The starting design was a nanobody (VHH) modelled against a sulfurtransferase from Flavobacteriales, with all three CDR loops touching the target. Structures and outcomes alike came from computation, and nothing was measured in a lab.

Target sequence: MGLLEFIFGVKKRQVERYLKNGAIVLDVRTQRERDNGHIENSIHIPLDVLIHHVDDIKKLKKPIIVCCKSGVRSAKAAKFLVLNNIDAINGGGWITVKNKL

Starting nanobody: EVQLVESGGGLVQPGGSLRLSCAASGFTFDINLVIGWVRRAPGKGEELVARLNVAFGSTYYADSVKGRFTISADISKNTAYLQMNSLRVEDTAVYYCARLRPAPKNSYIPDIWGQGTLVTVSS

The two are predicted to dock like this:
């Protein structure tokens, strides 16, 4: 097992654990991106307004898997949510997350 | 074509009740629905009466209607509702439903409006 395969396996298991524990998928892409395809039953808050809606997310009291197109915006979003005491992870691209559901 | 269609308005005596409905056409409601009711009384500006954010289960009510009005939605029927109880003459207005999108400062902006339904509260 190579180092990259080990790292991907850890990430996959983390997302699977979060889903098993009732995690909510949060899509931080633009509205236009979501309109062109998305995960059913995911919550959608574009990254540029996420800072203003953190209290709503806190009230869910659930783990959060953040997704976007490529993982860059969702990494920023997950880091921001964790700094605000929300249990969140970067799930990466929304298609990758969709495939694990 | 996407639209919202209100129904259930009419004439009612003070103290009465009405239930407004807001049905989606050309799109479907889902967990990300944020829906609001806005009213415009004669000679007055627009007032946000109620808002429901389905994903978070959170509601807002104007102080003028708290305890009397209840907003709800049935996702499976693509319909939102405003139950209006203990109606007063000052509740007389055209009531609009609107789909809302998240905006800065924990606010919302409408992106789809209904045509409005008239509610008249009079003896």
């Amino acid at each position: 097992m190579g180092l990259l395969e080990f790292i991907f396996g850890v990430k996959k298991r983390q997302v699977e654990r979060y889903l098993k524990n009732g995690a909510i998928v949060l899509d931080v892409r633009t509205q236009r991106e979501r309109d062109n395809g998305h995960i059913e039953n995911s919550i959608h808050i574009p990254l540029d307004v996420l800072i203003h809606h953190v209290d709503d997310i806190k009230k869910l009291k659930k783990p959060i898997i953040v997704c976007c197109k490529s993982g860059v915006r969702s990494a920023k979003a997950a880091k921001f949510l964790v700094l605000n005491n929300i249990d969140a992870i970067n799930g990466g691209g929304w298609i990758t997350v969709k495939n694990k559901l | 074509e996407v639209q919202l269609v209100e129904s259930g308005g009419g004439l009612v005596q003070p103290g009465g009740s009405l239930r407004l409905s807001c049905a989606a056409s050309g799109f479907t409601f889902d967990i990300n629905l944020v829906i609001g009711w806005v009213r415009r009384a004669p000679g007055k500006g627009e007032e946000l009466v109620a808002r429901l954010n389905v994903a978070f289960g959170s509601t807002y009510y104007a102080d003028s209607v708290k305890g009397r009005f209840t907003i709800s939605a049935d996702i499976s029927k693509n319909t939102a509702y405003l139950q209006m109880n203990s109606l007063r003459v000052e509740d007389t207005a055209v009531y609009y439903c609107a789909r809302l999108r998240p905006a800065p400062k924990n606010s919302y902006i409408p992106d789809i409006w209904g045509q409005g339904t008239l509610v008249t509260v009079s003896s």

Residues are numbered sequentially along each chain, not by an antibody scheme. In CDR1, D30 formed a salt bridge with target R34, while I31 and N32 lay along the target loop from N41 to H44. In CDR2, A55 touched target I43, and F56 sat on a largely hydrophobic patch of target I43, I45, D56, I57 and L60. CDR3 met helical parts of the target at Q31, V49, H52 and H53. Each trial mutated the best design so far, called the template.

## Trial 1: A55M + P104R

Binder A55 rested against target I43, and binder P104 against target V49 and H52. With methionine and arginine in their places, predicted binding was weaker. The model could not place the variant reliably. Either longer side chain may have crowded the interface, but their effects could not be separated, and neither was kept.

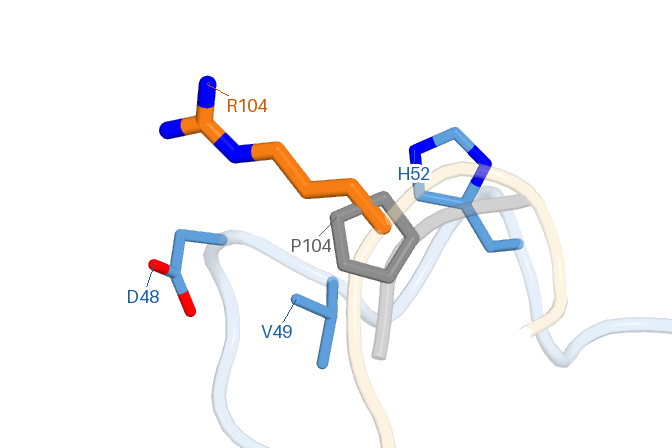
P104R beside target D48, V49 and H52, with the old side chain gray, the new one orange and target residues blue. In every panel, a dashed line is a polar contact in that particular model; the text counts only contacts that most of the models share.

## Trial 2: N53Y

N53, in the binder's CDR2, had no consistent contact with the target. Tyrosine made the design far more likely to bind, by the model, and this variant became the template. Y53 lay against target H53, while binder A103 lost its backbone hydrogen bond to that histidine. The larger ring probably spanned a gap that asparagine could not, giving the histidine an aromatic partner.

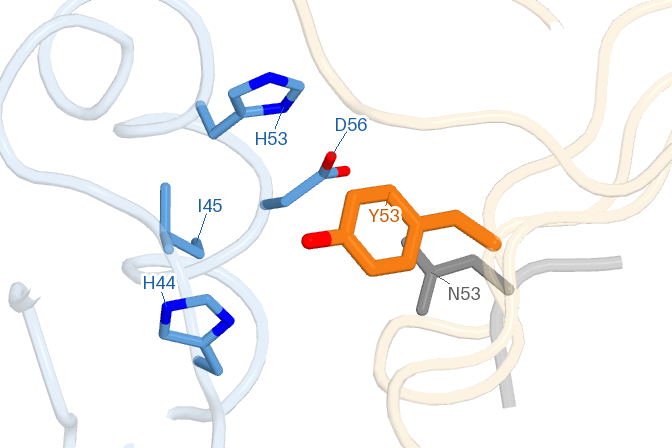
N53Y with target H44, I45, H53 and D56.

## Trial 3: K105Y

Binder K105 made a backbone hydrogen bond to target H52. The change to tyrosine was predicted to be harmless but no real help, so the template kept lysine. Y105 made the same bond, which suggested that the contact depended on the main chain and did not need lysine's charge.

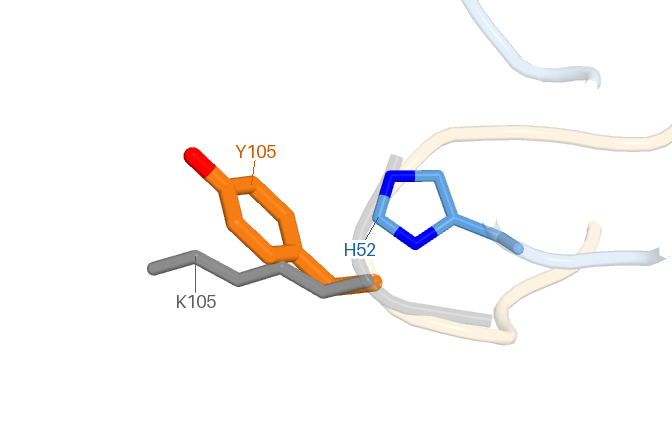
K105Y next to target H52.

## Trial 4: A55F

The methyl group of binder A55 sat against target I43. The phenylalanine variant was expected to be a much weaker binder and was dropped. No dependable pose emerged, but a plausible reading is that the space beside I43 was too tight for a ring. That would also fit trial 1, which included methionine here.

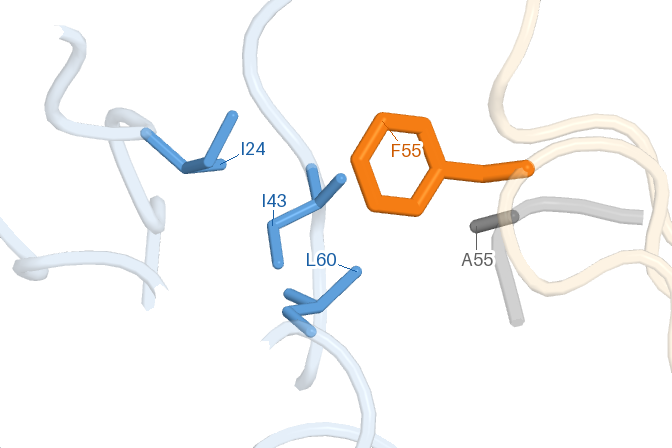
A55F among target I24, I43 and L60.

## Trial 5: K105G

Binder K105, bonded through its backbone to target H52, was stripped of its side chain. Predicted binding was stronger, and G105 joined the template. The hydrogen bond remained. Since lysine and tyrosine had performed alike, the gain may have come from glycine's wider range of backbone angles, letting the loop hold H52 with less strain.

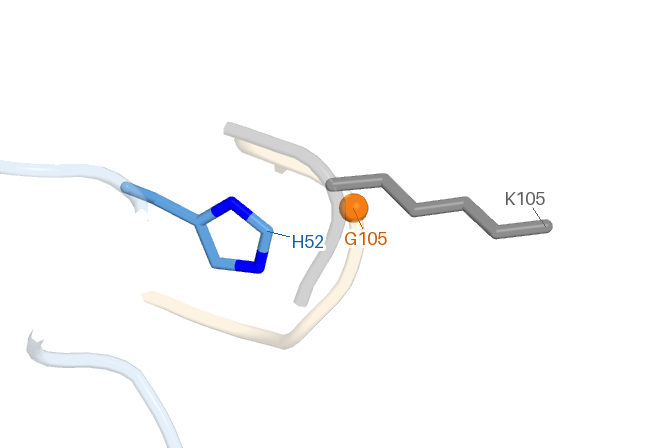
K105G next to target H52.

## Trial 6: N32S

Binder N32 hydrogen-bonded to the backbone of target S42 and H44 and pressed against I43 and H44. Serine was predicted to be very harmful, so N32 stayed. The binding pose became uncertain. An asparagine amide can both donate and accept hydrogen bonds along an exposed backbone, and the shorter serine probably matched that edge less well.

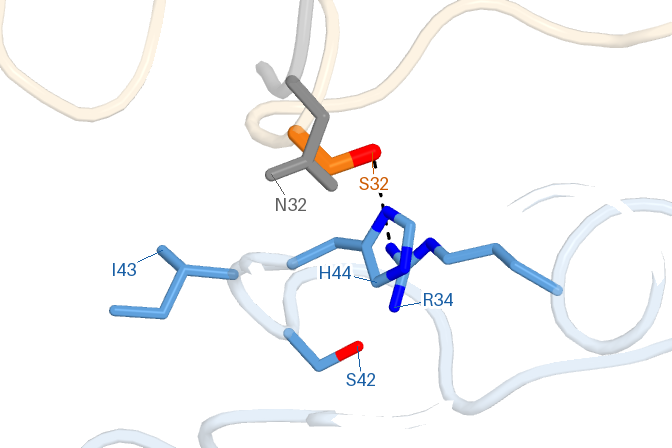
N32S with target R34, S42, I43 and H44.

## Trial 7: D30W

Binder D30 paired its negative charge with target R34. By the model, tryptophan left the nanobody far less likely to bind, and it was not adopted. The complex was too uncertain to read contacts from. Tryptophan cannot form a salt bridge, and its bulk may have added to the cost.

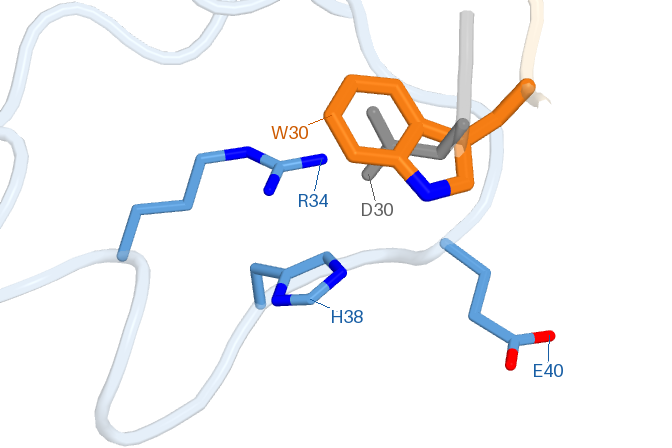
D30W near target R34, H38 and E40.

## Trial 8: R101S

In CDR3, R101 lay along target Q31 and hydrogen-bonded to it. Predicted binding was much weaker with serine, and the template kept arginine. The model found no convincing placement. Serine was probably too short to reach Q31, although this trial could not tell whether packing or hydrogen bonding mattered more.

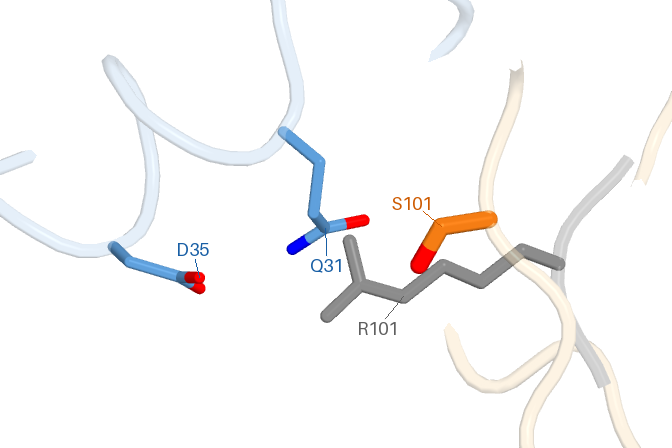
R101S near target Q31 and D35.

## Trial 9: D30Y

Tyrosine replaced binder D30, the salt-bridge partner of target R34. The mutation was predicted to be very harmful and was set aside. As with tryptophan, no trustworthy pose resulted. A neutral ring, even one with a hydroxyl, seemed a poor substitute for a compact carboxylate facing arginine.

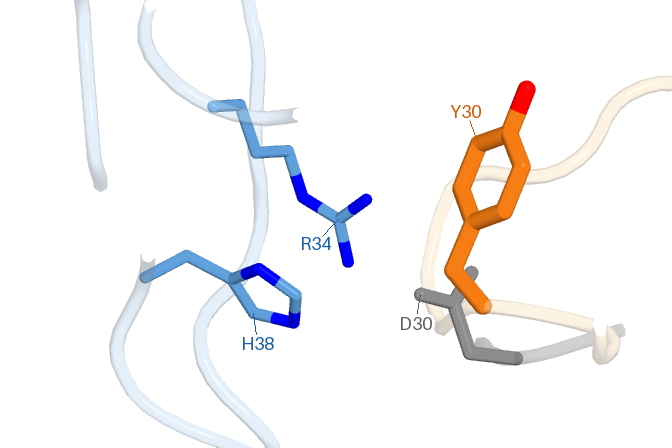
D30Y laid onto the earlier design's pose, with target R34 and H38.

## Trial 10: D30E

This mutation lengthened binder D30 by one methylene while preserving the charge that paired with target R34. The variant was expected to be a far weaker binder, so D30 remained.

E30 still formed the salt bridge and added hydrogen bonds to target H38 and the N41 backbone, but it came close to the negatively charged target E40. Binder N32 lost its bond to target S42, and binder N106 lost a backbone bond to target H52. At target H53, binder P102, A103 and Y108 took over from Y53. Charge repulsion and a shifted fit probably outweighed the new bonds, suggesting that length mattered here as well as charge.

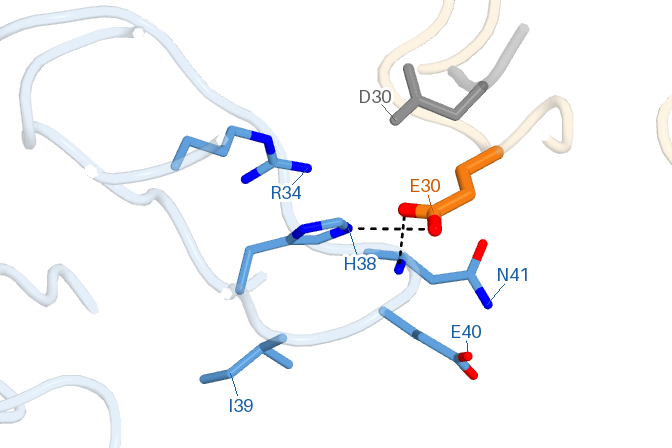
D30E with target R34, H38, I39, E40 and N41.

## Trial 11: Y108R

In the template, binder Y108 only grazed target H53. Arginine made predicted binding much weaker and was not kept. The variant had no reliable pose, and so slight a contact did not explain so large a loss. The tyrosine may have supported the shape of CDR3.

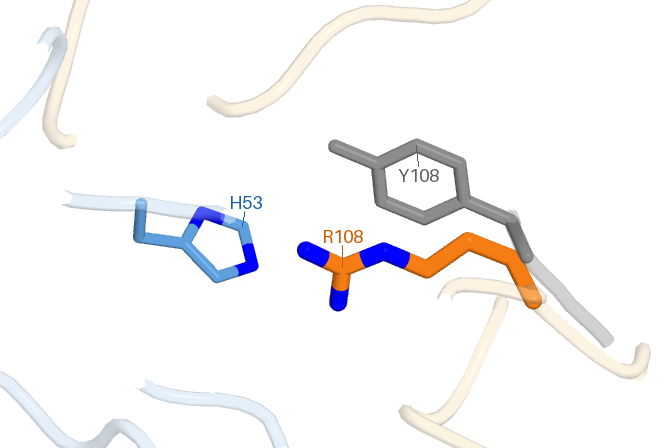
Y108R beside target H53.

## Trial 12: P104A

The ring of binder P104 rested on target V49. With alanine the design was less likely to bind, by the model, and proline stayed. A104 only brushed target V49 and H52. Binder N106 lost its hold on H52, and binder P102 and Y108 replaced Y53 against target H53. Proline probably supplied both a nonpolar surface for the valine and a backbone constraint that positioned the loop.

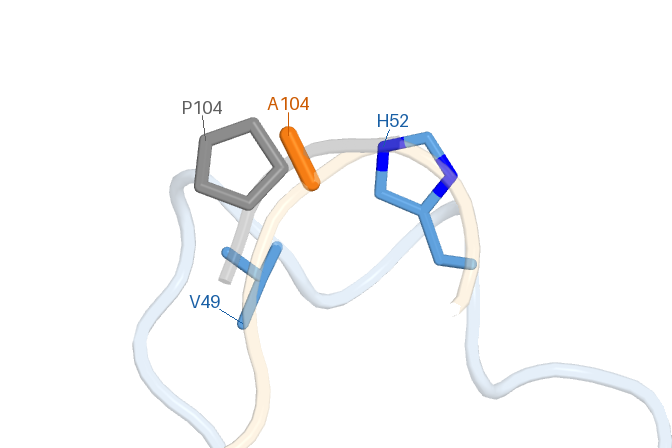
P104A with target V49 and H52.

## Trial 13: N32T

Threonine replaced binder N32, which gripped the backbone of target S42 and H44 and touched I43. This was predicted to be very harmful, leaving the template unchanged. The model could not settle on a pose. Like serine, threonine offers a hydroxyl close to the main chain, and it probably lacked the reach and geometry of the amide.

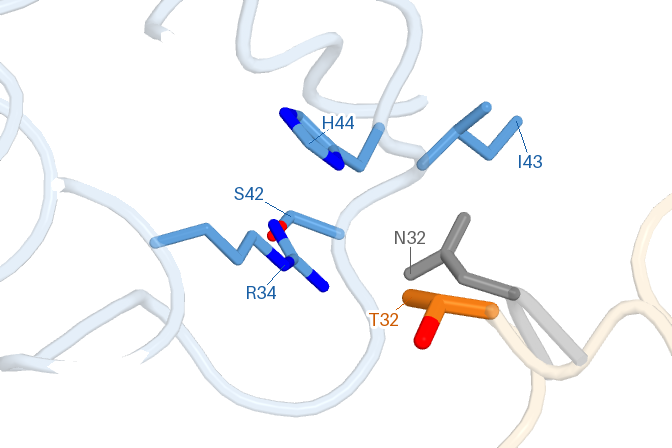
N32T with target R34, S42, I43 and H44.

## Trial 14: P104S

Binder P104, seated against target V49, was changed to a small polar residue. Predicted binding was weaker, and serine was not carried forward. S104 made only glancing contact with target V49 and H52, and the surrounding contacts shifted as they had with alanine. The shared pattern pointed to the loss of proline's ring, more than to polarity, as the likely cause.

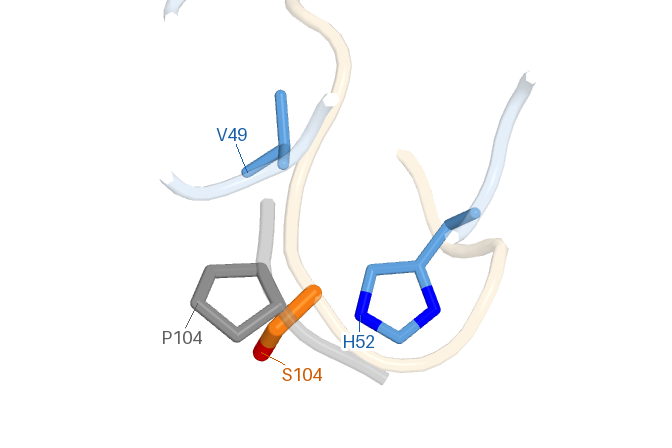
P104S with target V49 and H52.

## Trial 15: A103V + N106G

Binder A103 lightly touched target V49 and H52, while binder N106 leaned on H52 and made a backbone hydrogen bond to it. Together the mutations were predicted to be helpful, and both entered the template.

V103 still made little contact, and G106 kept the backbone bond without the packing. Binder P102 now met target V49, while binder R101 lost its hydrogen bond to target Q31 but stayed against it. A second glycine may have eased the turn around H52, or valine may have steadied the loop. Neither could be credited alone.

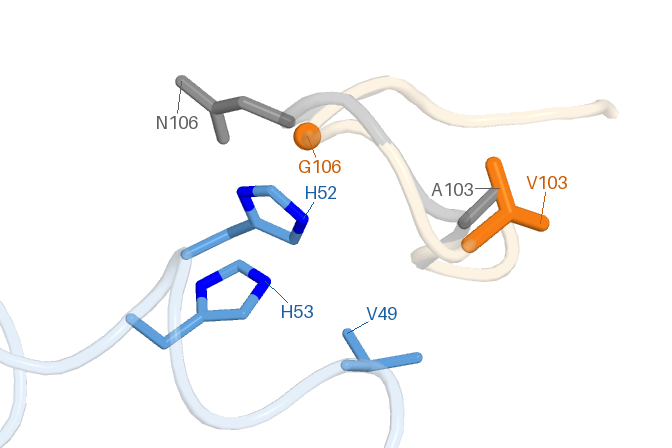
A103V + N106G with target V49, H52 and H53.

## Trial 16: N32S + G106N

Binder N32 bonded to the backbone of target S42 and H44, and binder G106 made a backbone bond to target H52. With serine at 32 and asparagine restored at 106, the design was expected to be a much weaker binder. Neither mutation was kept.

S32 retained the hydrogen bonds but no longer touched target I43, and N106 again leaned on H52. Binder D30, I31 and Y53 gained contacts with target H38, S42 and H44, respectively, while binder S58 lost a hydrogen bond to target D56 and binder P102 left target V49. N32S alone had been very harmful to predicted binding in trial 6, so it probably contributed, though G106N may have shared the cost.

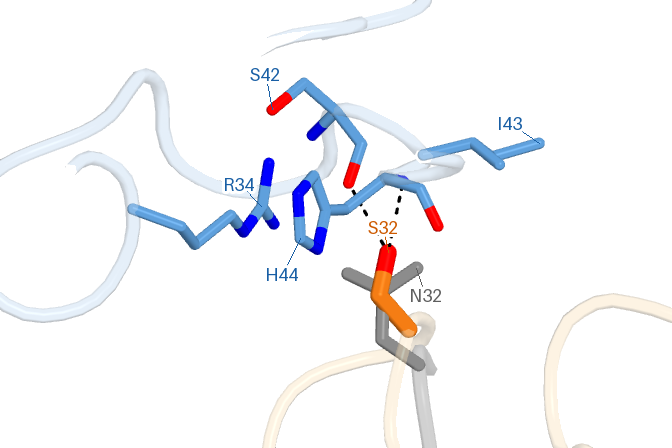
N32S with target R34, S42, I43 and H44.

## The best design and what the target favors

The best of the series was the trial 15 variant, carrying N53Y + A103V + K105G + N106G. It had a confidently modelled interface and far stronger predicted binding than the start.

Final nanobody: EVQLVESGGGLVQPGGSLRLSCAASGFTFDINLVIGWVRRAPGKGEELVARLYVAFGSTYYADSVKGRFTISADISKNTAYLQMNSLRVEDTAVYYCARLRPVPGGSYIPDIWGQGTLVTVSS

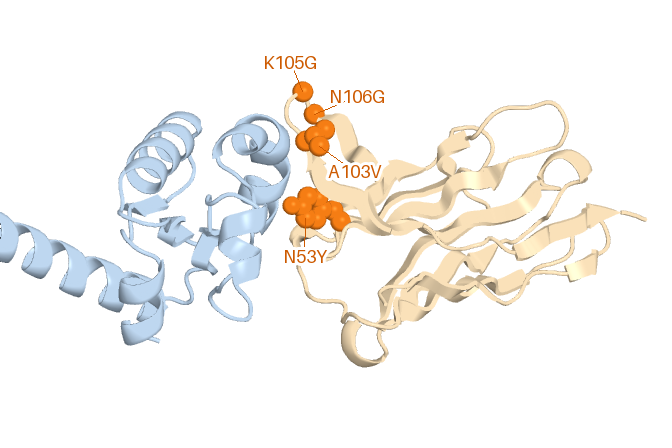
The whole final complex, with the target pale blue, the binder pale orange and side chains that differ from the start as orange spheres.

The predictions favor a precise polar fit in CDR1: a short acid, D30, opposite target R34, and an amide, N32, along the backbone of target S42 and H44. In CDR2 they favor an aromatic Y53 against target H53, the largest gain in the series, and a small A55 beside target I43. Binder F56 covered the hydrophobic patch in both the starting and final models, though it was never varied.

In CDR3 they favor the long R101 against target Q31, a rigid P104 on target V49, and tyrosine at 108. Where the binder holds target H52 through its backbone, they favor glycine, supported on its own at 105 and only together with V103 at 106. They argue against rings or a longer acid at 30, short hydroxyl side chains at 32, bulk at 55, serine at 101, loss of proline at 104 and arginine at 108.